A tyrosine on one helix of S-adenosylmethionine decarboxylase proenzyme marks the site examined here. Its ring lies among nonpolar and charged side chains, on a surface that continues across a loop and onto a strand.

Target sequence: MAKTLGLHILADLYGVDADKIDRVEDIRELLEGAVKYANLTKISSHYYQFQPHGATGVVLLAESHISIHTWPEHGLATVDVYTCGDPSKAYRAMDYIITQLNPKRIDKQVHERGIVEEESNQSEAEKLRSILLQV

Starting design, an 82-residue minibinder: SSEERDREQERTFRLLHSEVLRAATNPGTSPSTVEALLDRLSRAVDRVENERLMRRLWDRYFDVYEEVQEVAARQAAEAAAQ

In silico complex, binder last:
Amino acid sequence: MAKTLGLHILADLYGVDADKIDRVEDIRELLEGAVKYANLTKISSHYYQFQPHGATGVVLLAESHISIHTWPEHGLATVDVYTCGDPSKAYRAMDYIITQLNPKRIDKQVHERGIVEEESNQSEAEKLRSILLQV
Amino acid sequence: SSEERDREQERTFRLLHSEVLRAATNPGTSPSTVEALLDRLSRAVDRVENERLMRRLWDRYFDVYEEVQEVAARQAAEAAAQ
């Protein structure tokens, strides 16, 4: 049985009021709020203020990361939420960000990351049987 | 049973979806009322235990969010033309 180790949500948020995504101070508050709302565990974060406006931010999480980059002149924010373990936390964080930024349009993609197979005694027996039948 | 729980959670989503759209398309409904209904919809999805269903319903929720935004934009355009 295959399982997924991580869930990655990528969202392009259009029609965002420029005032919400212009300054690093607002972006820091936004991402810290998302971490708290989704019950994620922050390890560290880093933000950068572009001139004359726009910001980028990344939060390193025990569960992976959240990142954002903004273009206030286009009313655009691009957001990455990646989490391991509980995929509901990724959706919860994204829902918070979308609710705060109030975009008019969302272009979203969801990717499963790290698909692995779970092994069992029966699975090992099936592998052995396959080998023995290669005559 | 888990199948009965899944069906009930999906039914709850459909009912809340209908309430959101009815409120959003009624010009007399305040924006804060529509926002509260959207929040109830997202909270209902957040409680879904079946991962496949939860992910499917989150996708539908975001579609509903965009539908609400489109309706609001249309109503604002109509009001401005008057």
């Amino acid at each position: 049985m295959a399982k997924t180790l991580g869930l990655h949500i990528l969202a392009d948020l259009y029609g965002v009021d420029a005032d919400k995504i212009d300054r690093v101070e607002d972006i820091r508050e936004l991402l810290e709020g998302a971490v708290k709302y989704a019950n994620l565990t922050k390890i560290s974060s880093h933000y950068y203020q572009f001139q004359p406006h726009g910001a980028t931010g990344v939060v390193l999480l025990a569960e992976s990361h959240i990142s954002i980059h903004t273009w206030p002149e286009h009313g655009l924010a691009t957001v990455d939420v990646y989490t391991c373990g509980d995929p509901s936390k990724a959706y919860r964080a994204m829902d918070y960000i979308i609710t705060q930024l109030n975009p008019k349009r969302i272009d979203k993609q969801v990717h499963e990351r790290g698909i692995v197979e779970e092994e069992s005694n029966q699975s090992e027996a099936e592998k052995l049987r396959s080998i023995l039948l290669q005559v | 049973s888990s199948e009965e729980r899944d069906r009930e959670q999906e039914r709850t989503f459909r009912l809340l979806h209908s309430e959101v759209l009815r409120a959003a398309t009624n010009p007399g409904t305040s924006p804060s009322t529509v926002e509260a209904l959207l929040d109830r919809l997202s909270r209902a999805v957040d409680r879904v235990e079946n991962e496949r269903l939860m992910r499917r319903l989150w996708d539908r929720y975001f579609d509903v969010y965009e539908e609400v935004q489109e309706v609001a934009a249309r109503q604002a355009a109509e009001a401005a033309a008057q």

That tyrosine, Tyr91, was covered by Met54, Arg55 and Trp58 from the binder's third helix. Farther along, the binder's Phe62 and Tyr65 lay against the target's Ile98, while its second helix offered Arg43 and Asp46 to the target's Asp95 and Arg92. All structures and outcomes were computed, not measured, with each substitution's effect inferred from a model's assessment of the predicted interface.

## Trial 1: Gln69

Asparagine in place of the binder's Gln69 improved predicted binding. Glutamine had rested against the target's Lys104, whereas the shorter amide formed hydrogen bonds with Asn102 and the backbone of Pro103, suggesting a better fit to this loop. The binder's Tyr65 gave up its contacts with Pro103 and Ile106, but Asp59, Tyr61 and Phe62 gained packing. This variant became the working design.

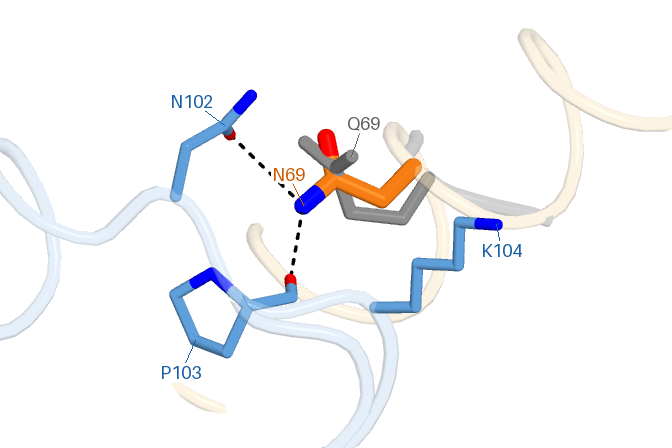
Asn69 in place of glutamine near Asn102, Pro103 and Lys104, with the old side chain gray, the new one orange and target residues blue. These views use one predicted model apiece and draw its polar contacts as dashes; the text goes by what most predictions agree on, which may be fewer bonds.

## Trial 2: Asp59

The model estimated that asparagine in place of the binder's Asp59 diminished binding. The neutral amide still touched the target's Lys108 but could not form the salt bridge. Since the two side chains are similar in size, the lost charge was the likely cause. Aspartate stayed.

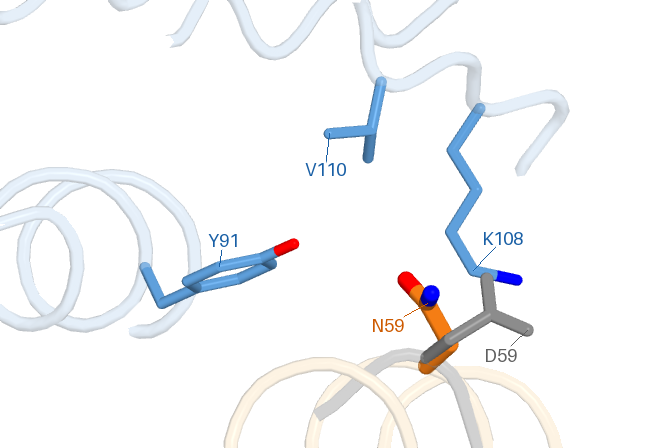
Asn59 in place of aspartate, with the target's Tyr91, Lys108 and Val110.

## Trial 3: Glu35

Arginine in place of Glu35, on the binder's second helix, yielded a looser predicted binder. Glutamate had made no stable contact, and arginine only grazed the target's Thr99. Elsewhere, the packing gained in trial 1 disappeared and the binder's Tyr65 recovered its earlier contacts. These shifts did not clearly explain the decline, and the substitution was set aside.

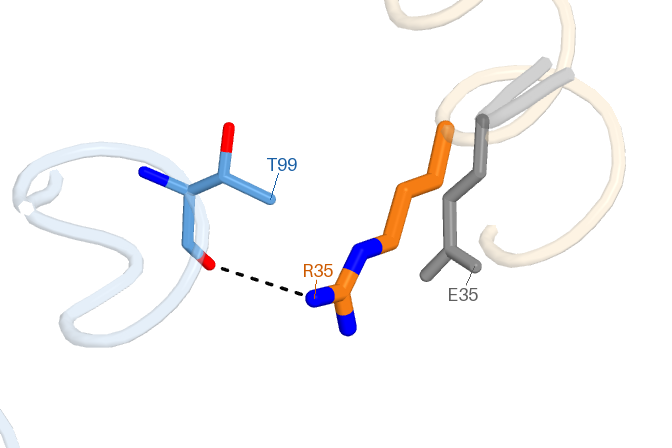
Arg35 in place of glutamate, with the target's Thr99.

## Trial 4: Asp59 and Tyr61

The binder was altered by asparagine in place of Asp59 and lysine in place of Tyr61. Its modelled grip loosened greatly, and no reliable pose emerged. Tyr61 had both packed against and hydrogen-bonded to the target's Asp95. Because Asn59 alone had done less harm, a flexible lysine appeared to be a poor replacement for that ring, despite its complementary charge. Neither substitution was kept.

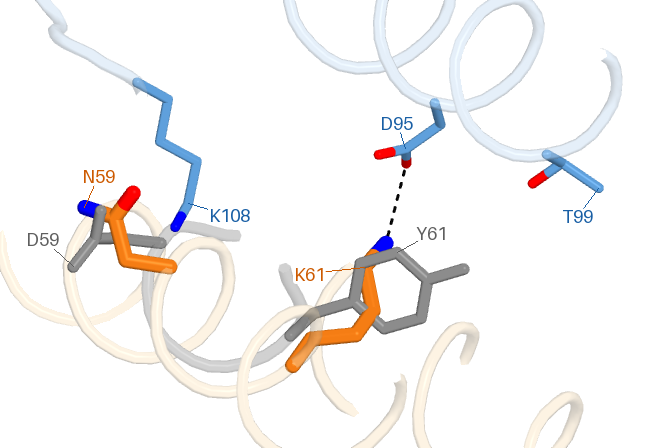
Lys61 and Asn59 in place of tyrosine and aspartate, with the target's Asp95, Thr99 and Lys108.

## Trial 5: Trp58 and Asp59

Isoleucine in place of Trp58, together with glutamine in place of Asp59, sharply reduced predicted binding. The model could not place this binder with confidence. The broad indole had spanned the target's Tyr91 and Asp95, a surface isoleucine would struggle to cover, but the charge facing Lys108 was removed too. The loss could not be assigned to either substitution, and both were dropped.

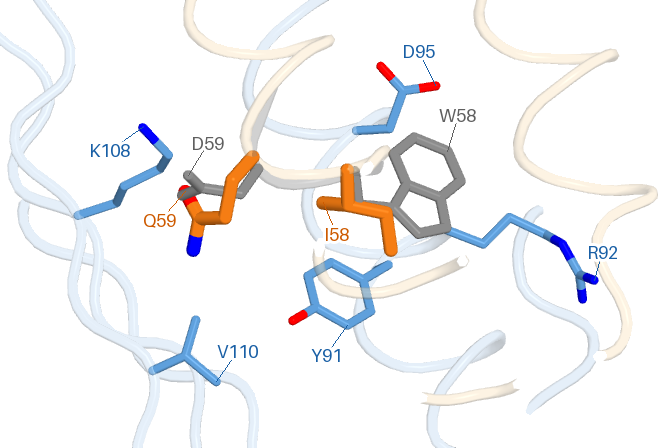
Ile58 and Gln59 in place of tryptophan and aspartate, overlaid on the earlier pose near the target's Tyr91, Asp95 and Lys108.

## Trial 6: Glu70

By the model's estimate, glutamine in place of the binder's Glu70 boosted binding. Glutamate had lacked a lasting partner; glutamine brushed the target's Lys104, and the binder's Asn69 now packed against that lysine as well. The loop may have been more snugly held, though such small changes explained the gain only partly. Gln70 joined the working design.

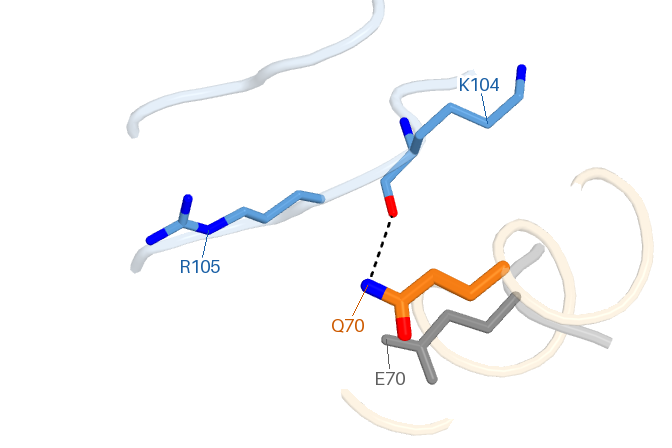
Gln70 in place of glutamate, with the target's Lys104 and Arg105.

## Trial 7: Glu35 and Tyr65

Arginine in place of Glu35 and phenylalanine in place of Tyr65, applied together, yielded a tighter predicted binder. Tyrosine had hydrogen-bonded to the target's Asn102. Phenylalanine packed against that residue instead and stayed on Ile98 and Thr99, while Arg35 now supplied a hydrogen bond to Asn102. The binder's Asp59 lost packing on Lys108 but kept its salt bridge.

Arginine alone had been unfavorable in an earlier design, so removing the hydroxyl may have freed Asn102 for a new partner. Phe65 was never tried alone, however, and the credit belonged to the pair. Both entered the working design.

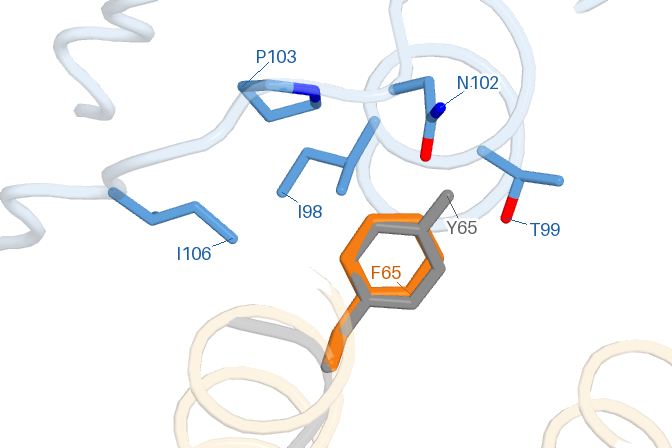
Phe65 in place of tyrosine, with the target's Ile98, Thr99 and Asn102.

## Trial 8: Arg43

With lysine in place of Arg43, the binder's predicted grip stayed about as it was. Lysine preserved the hydrogen bond to the target's Tyr37 but lost the salt bridge to Asp95, while the binder's Phe65 gained contact with Ile106. That bridge was apparently dispensable, or its loss was offset. The working design retained arginine.

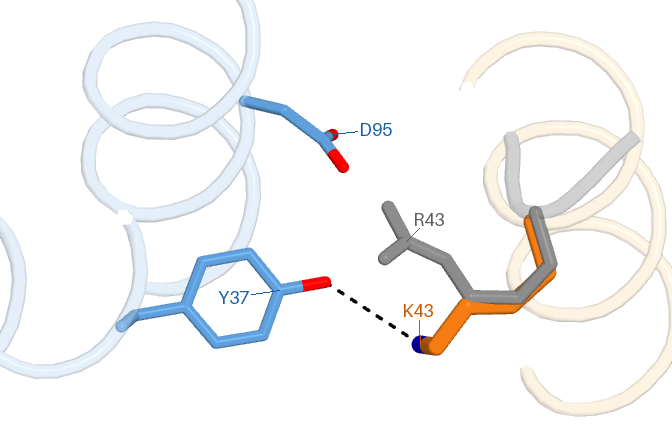
Lys43 in place of arginine, with the target's Tyr37 and Asp95.

## Trial 9: Phe62

Tyrosine in place of the binder's Phe62 greatly reduced computed binding. Phenylalanine had nestled among the target's Tyr91, Met94, Asp95, Ile98 and Lys108. Tyrosine gained a hydrogen bond to the Tyr91 backbone but lost contact with Met94 and Asp95, and a salt bridge between the binder's Asp63 and Lys108 also vanished. Accommodating the hydroxyl probably displaced the ring from a close fit. Phe62 remained.

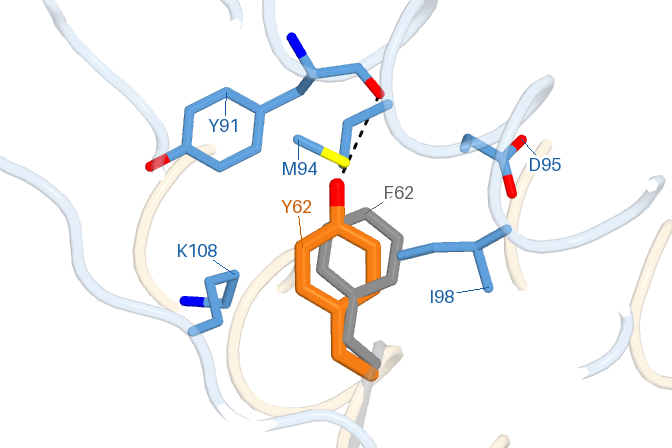
Tyr62 in place of phenylalanine, among the target's Tyr91, Met94, Asp95, Ile98 and Lys108.

## Trial 10: Glu51 and Glu66

The model estimated that valine in place of Glu51, combined with tyrosine in place of Glu66, diminished binding severely. Valine scarcely reached the target's Pro87, where glutamate had packed. Tyr66 lay against Lys104 and Arg105, abandoning Glu66's packing and backbone hydrogen bond at Ile106. The binder's Ser42 gained a hydrogen bond to Asp95, but the Asp63 bridge and Phe65's contact with Asn102 were lost. Either substitution could have contributed, and neither was adopted.

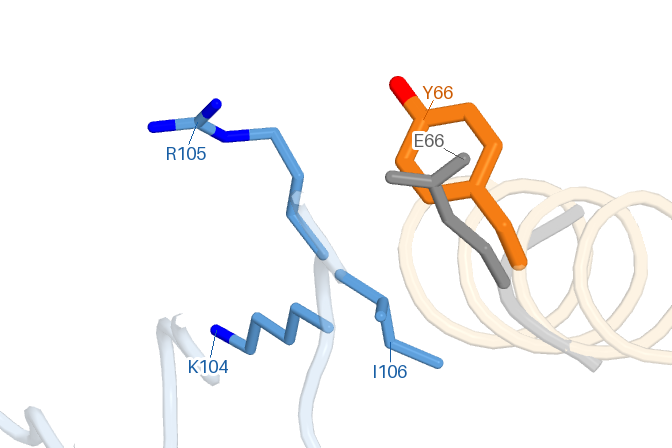
Tyr66 in place of glutamate, with the target's Lys104, Arg105 and Ile106.

## Trial 11: Met54

Phenylalanine in place of Met54 yielded a much looser binder in the prediction. Methionine had fitted across the target's Pro87, Ser88 and Tyr91; the ring missed Pro87. Added packing by the binder's Asp59 and Phe65 did not compensate. A flexible chain seemed to follow this surface better than a rigid ring, and methionine was retained.

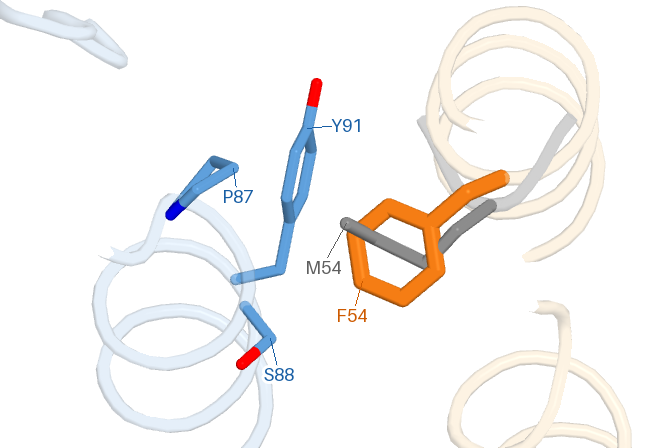
Phe54 in place of methionine, with the target's Pro87, Ser88 and Tyr91.

## Trial 12: Asp59

The binder was given glutamine in place of Asp59, this time alone. Its predicted grip weakened drastically, leaving no dependable pose. Like asparagine, glutamine lacked the charge to pair with the target's Lys108, and its extra length may have added to the cost. The large loss in trial 5 therefore said little about Trp58. Aspartate again stayed.

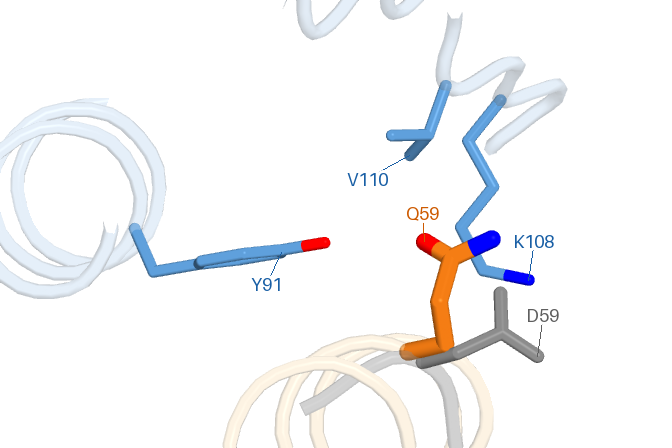
Gln59 in place of aspartate, overlaid on the earlier pose beside the target's Tyr91, Lys108 and Val110.

## Trial 13: Glu66

Histidine in place of the binder's Glu66 reduced predicted binding steeply. It touched the target's Arg105 but lost both packing and the backbone hydrogen bond at Ile106, and Asp63 again parted from Lys108. The resemblance to the Tyr66 variant suggested that glutamate anchored the helix to this strand in a way neither ring could. Histidine was discarded.

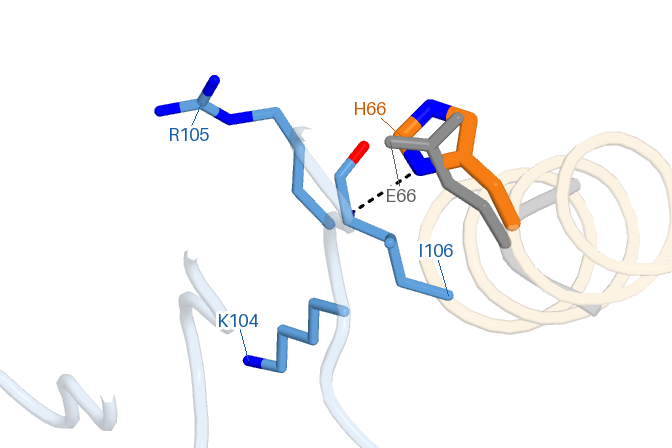
His66 in place of glutamate, with the target's Lys104, Arg105 and Ile106.

## Trial 14: Glu51 and Phe65

The model estimated that glutamine in place of Glu51, with leucine in place of Phe65, left binding essentially unchanged. Glutamine only skimmed the target's Pro87. Leucine held Ile98 but let go of Thr99 and Asn102, while the binder's Asn69 gained packing on Asn102. Neither the charge at 51 nor the ring at 65 appeared essential, although opposing effects could have cancelled. The working design stood.

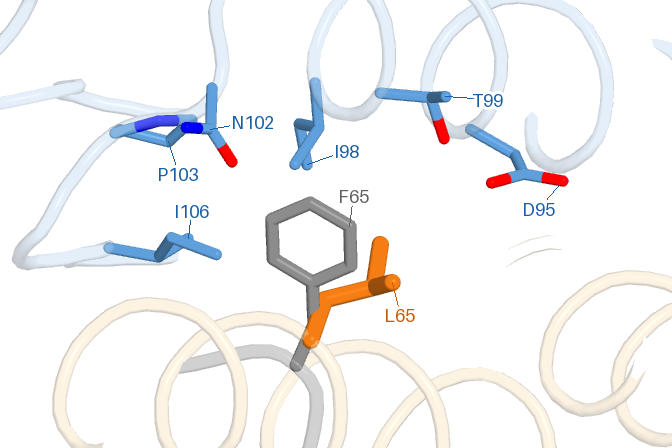
Leu65 in place of phenylalanine, with the target's Ile98, Thr99 and Asn102.

## Trial 15: Phe62

Serine in place of the binder's Phe62 yielded a far looser predicted binder, for which the model found no convincing pose. So small and polar a residue would leave the target's Met94 and Ile98 poorly covered. Taken with the tyrosine result, this pointed to a need for nonpolar bulk of a particular size. Phenylalanine was kept.

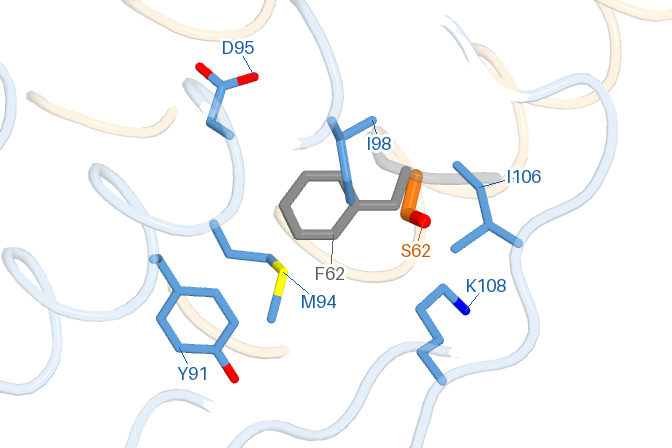
Ser62 in place of phenylalanine, overlaid on the earlier pose among the target's Tyr91, Met94, Ile98 and Lys108.

## Trial 16: Arg55 and Glu66

The binder received glycine in place of Arg55 and tyrosine in place of Glu66. Its computed grip slackened greatly, and its placement became uncertain. Arginine had packed against the target's Leu7 and Tyr91 and formed a salt bridge with Glu112. Glycine could do none of this, but the anchor on Ile106 was replaced as well, so the causes were inseparable. The pair was set aside.

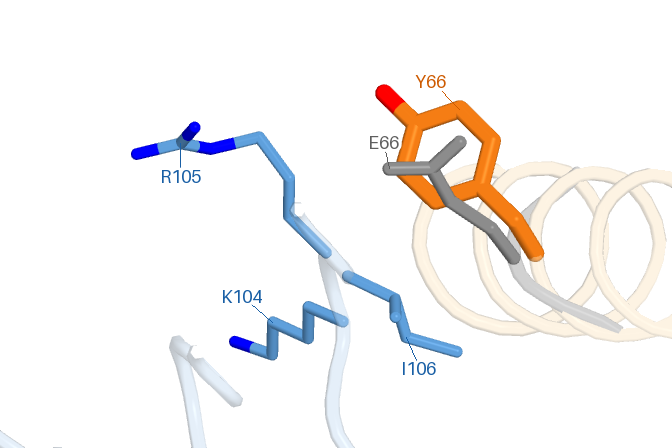
Tyr66 in place of glutamate, beside the target's Lys104, Arg105 and Ile106.

## Trial 17: Arg55

Leucine in place of the binder's Arg55 cut predicted binding heavily. It packed against the target's Pro87 and Tyr91 but gave up Leu7 and the Glu112 salt bridge. The neighboring Met54 lost its own hold on Pro87 and Tyr91, as though leucine had crowded it out. Arginine's reach and charge probably both mattered, and it stayed.

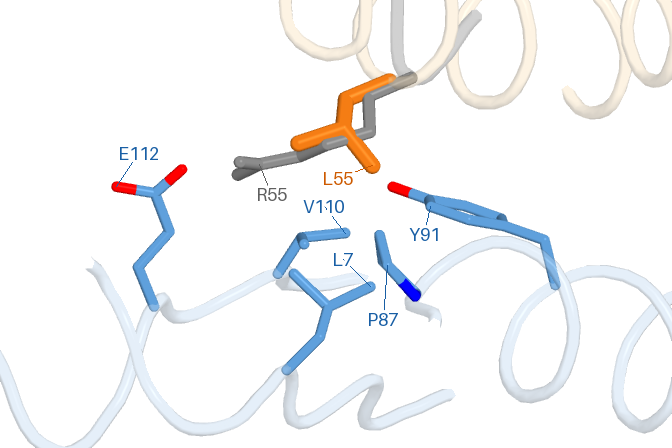
Leu55 in place of arginine, with the target's Leu7, Pro87, Tyr91 and Glu112.

## Trial 18: Met54

The model estimated that glycine in place of the binder's Met54 diminished binding greatly, and it offered no trustworthy pose. Glycine has no side chain to cover the target's Pro87, Ser88 and Tyr91, and it also tends to destabilize helices. The working design kept methionine.

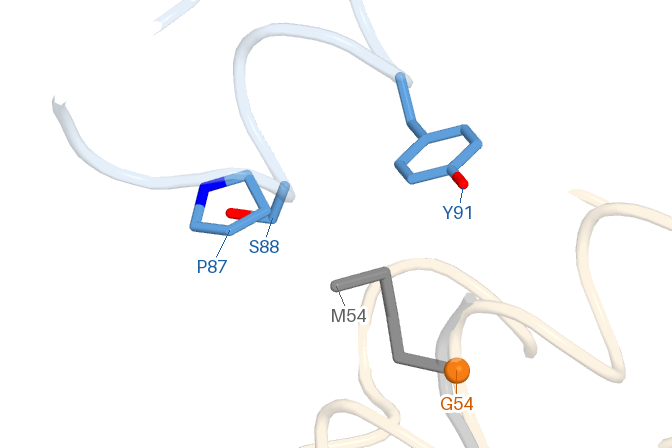
Gly54 in place of methionine, overlaid on the earlier pose near the target's Pro87, Ser88 and Tyr91.

## What the predictions favor

The best design came from trial 7 and carried Arg35, Phe65, Asn69 and Gln70, the last now hydrogen-bonded to the backbone of the target's Lys104. Its interface was modelled with confidence, and its predicted binding was far better than that of the starting design.

Final sequence: SSEERDREQERTFRLLHSEVLRAATNPGTSPSTVRALLDRLSRAVDRVENERLMRRLWDRYFDVFEEVNQVAARQAAEAAAQ

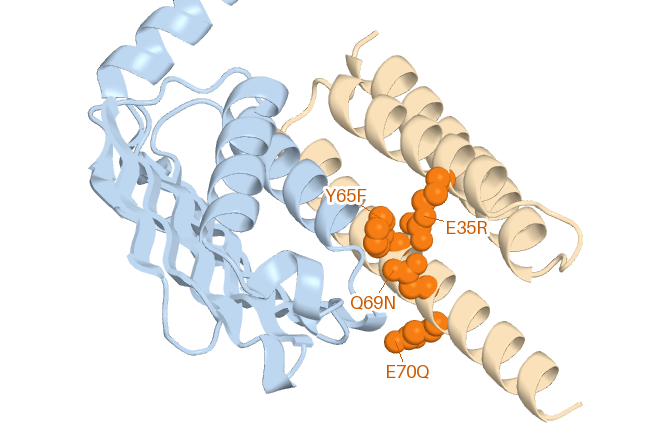
The final complex, with the target pale blue, the binder pale orange and side chains that differ from the start as orange spheres.

The predictions favor a helix with closely fitted nonpolar side chains around the target's Tyr91: flexible methionine at binder position 54 and phenylalanine at 62. Trp58 and Tyr61 covered the adjoining surface, though neither was varied alone. Along the target's strands, the preferred partners are Arg55 for Glu112, Asp59 for Lys108 and Glu66 for the Ile106 backbone.

All the predicted gains arose around the target's Asn102 loop, from neutral amides at binder positions 69 and 70 and from Arg35 paired with Phe65. Positions 43, 51 and 65 showed some tolerance for related side chains. The models argue against neutralizing Asp59, replacing Arg55 with leucine, putting rings at 54 or 66, stripping the bulk from 54 or 62, or adding a hydroxyl to Phe62, even when it brings a new hydrogen bond.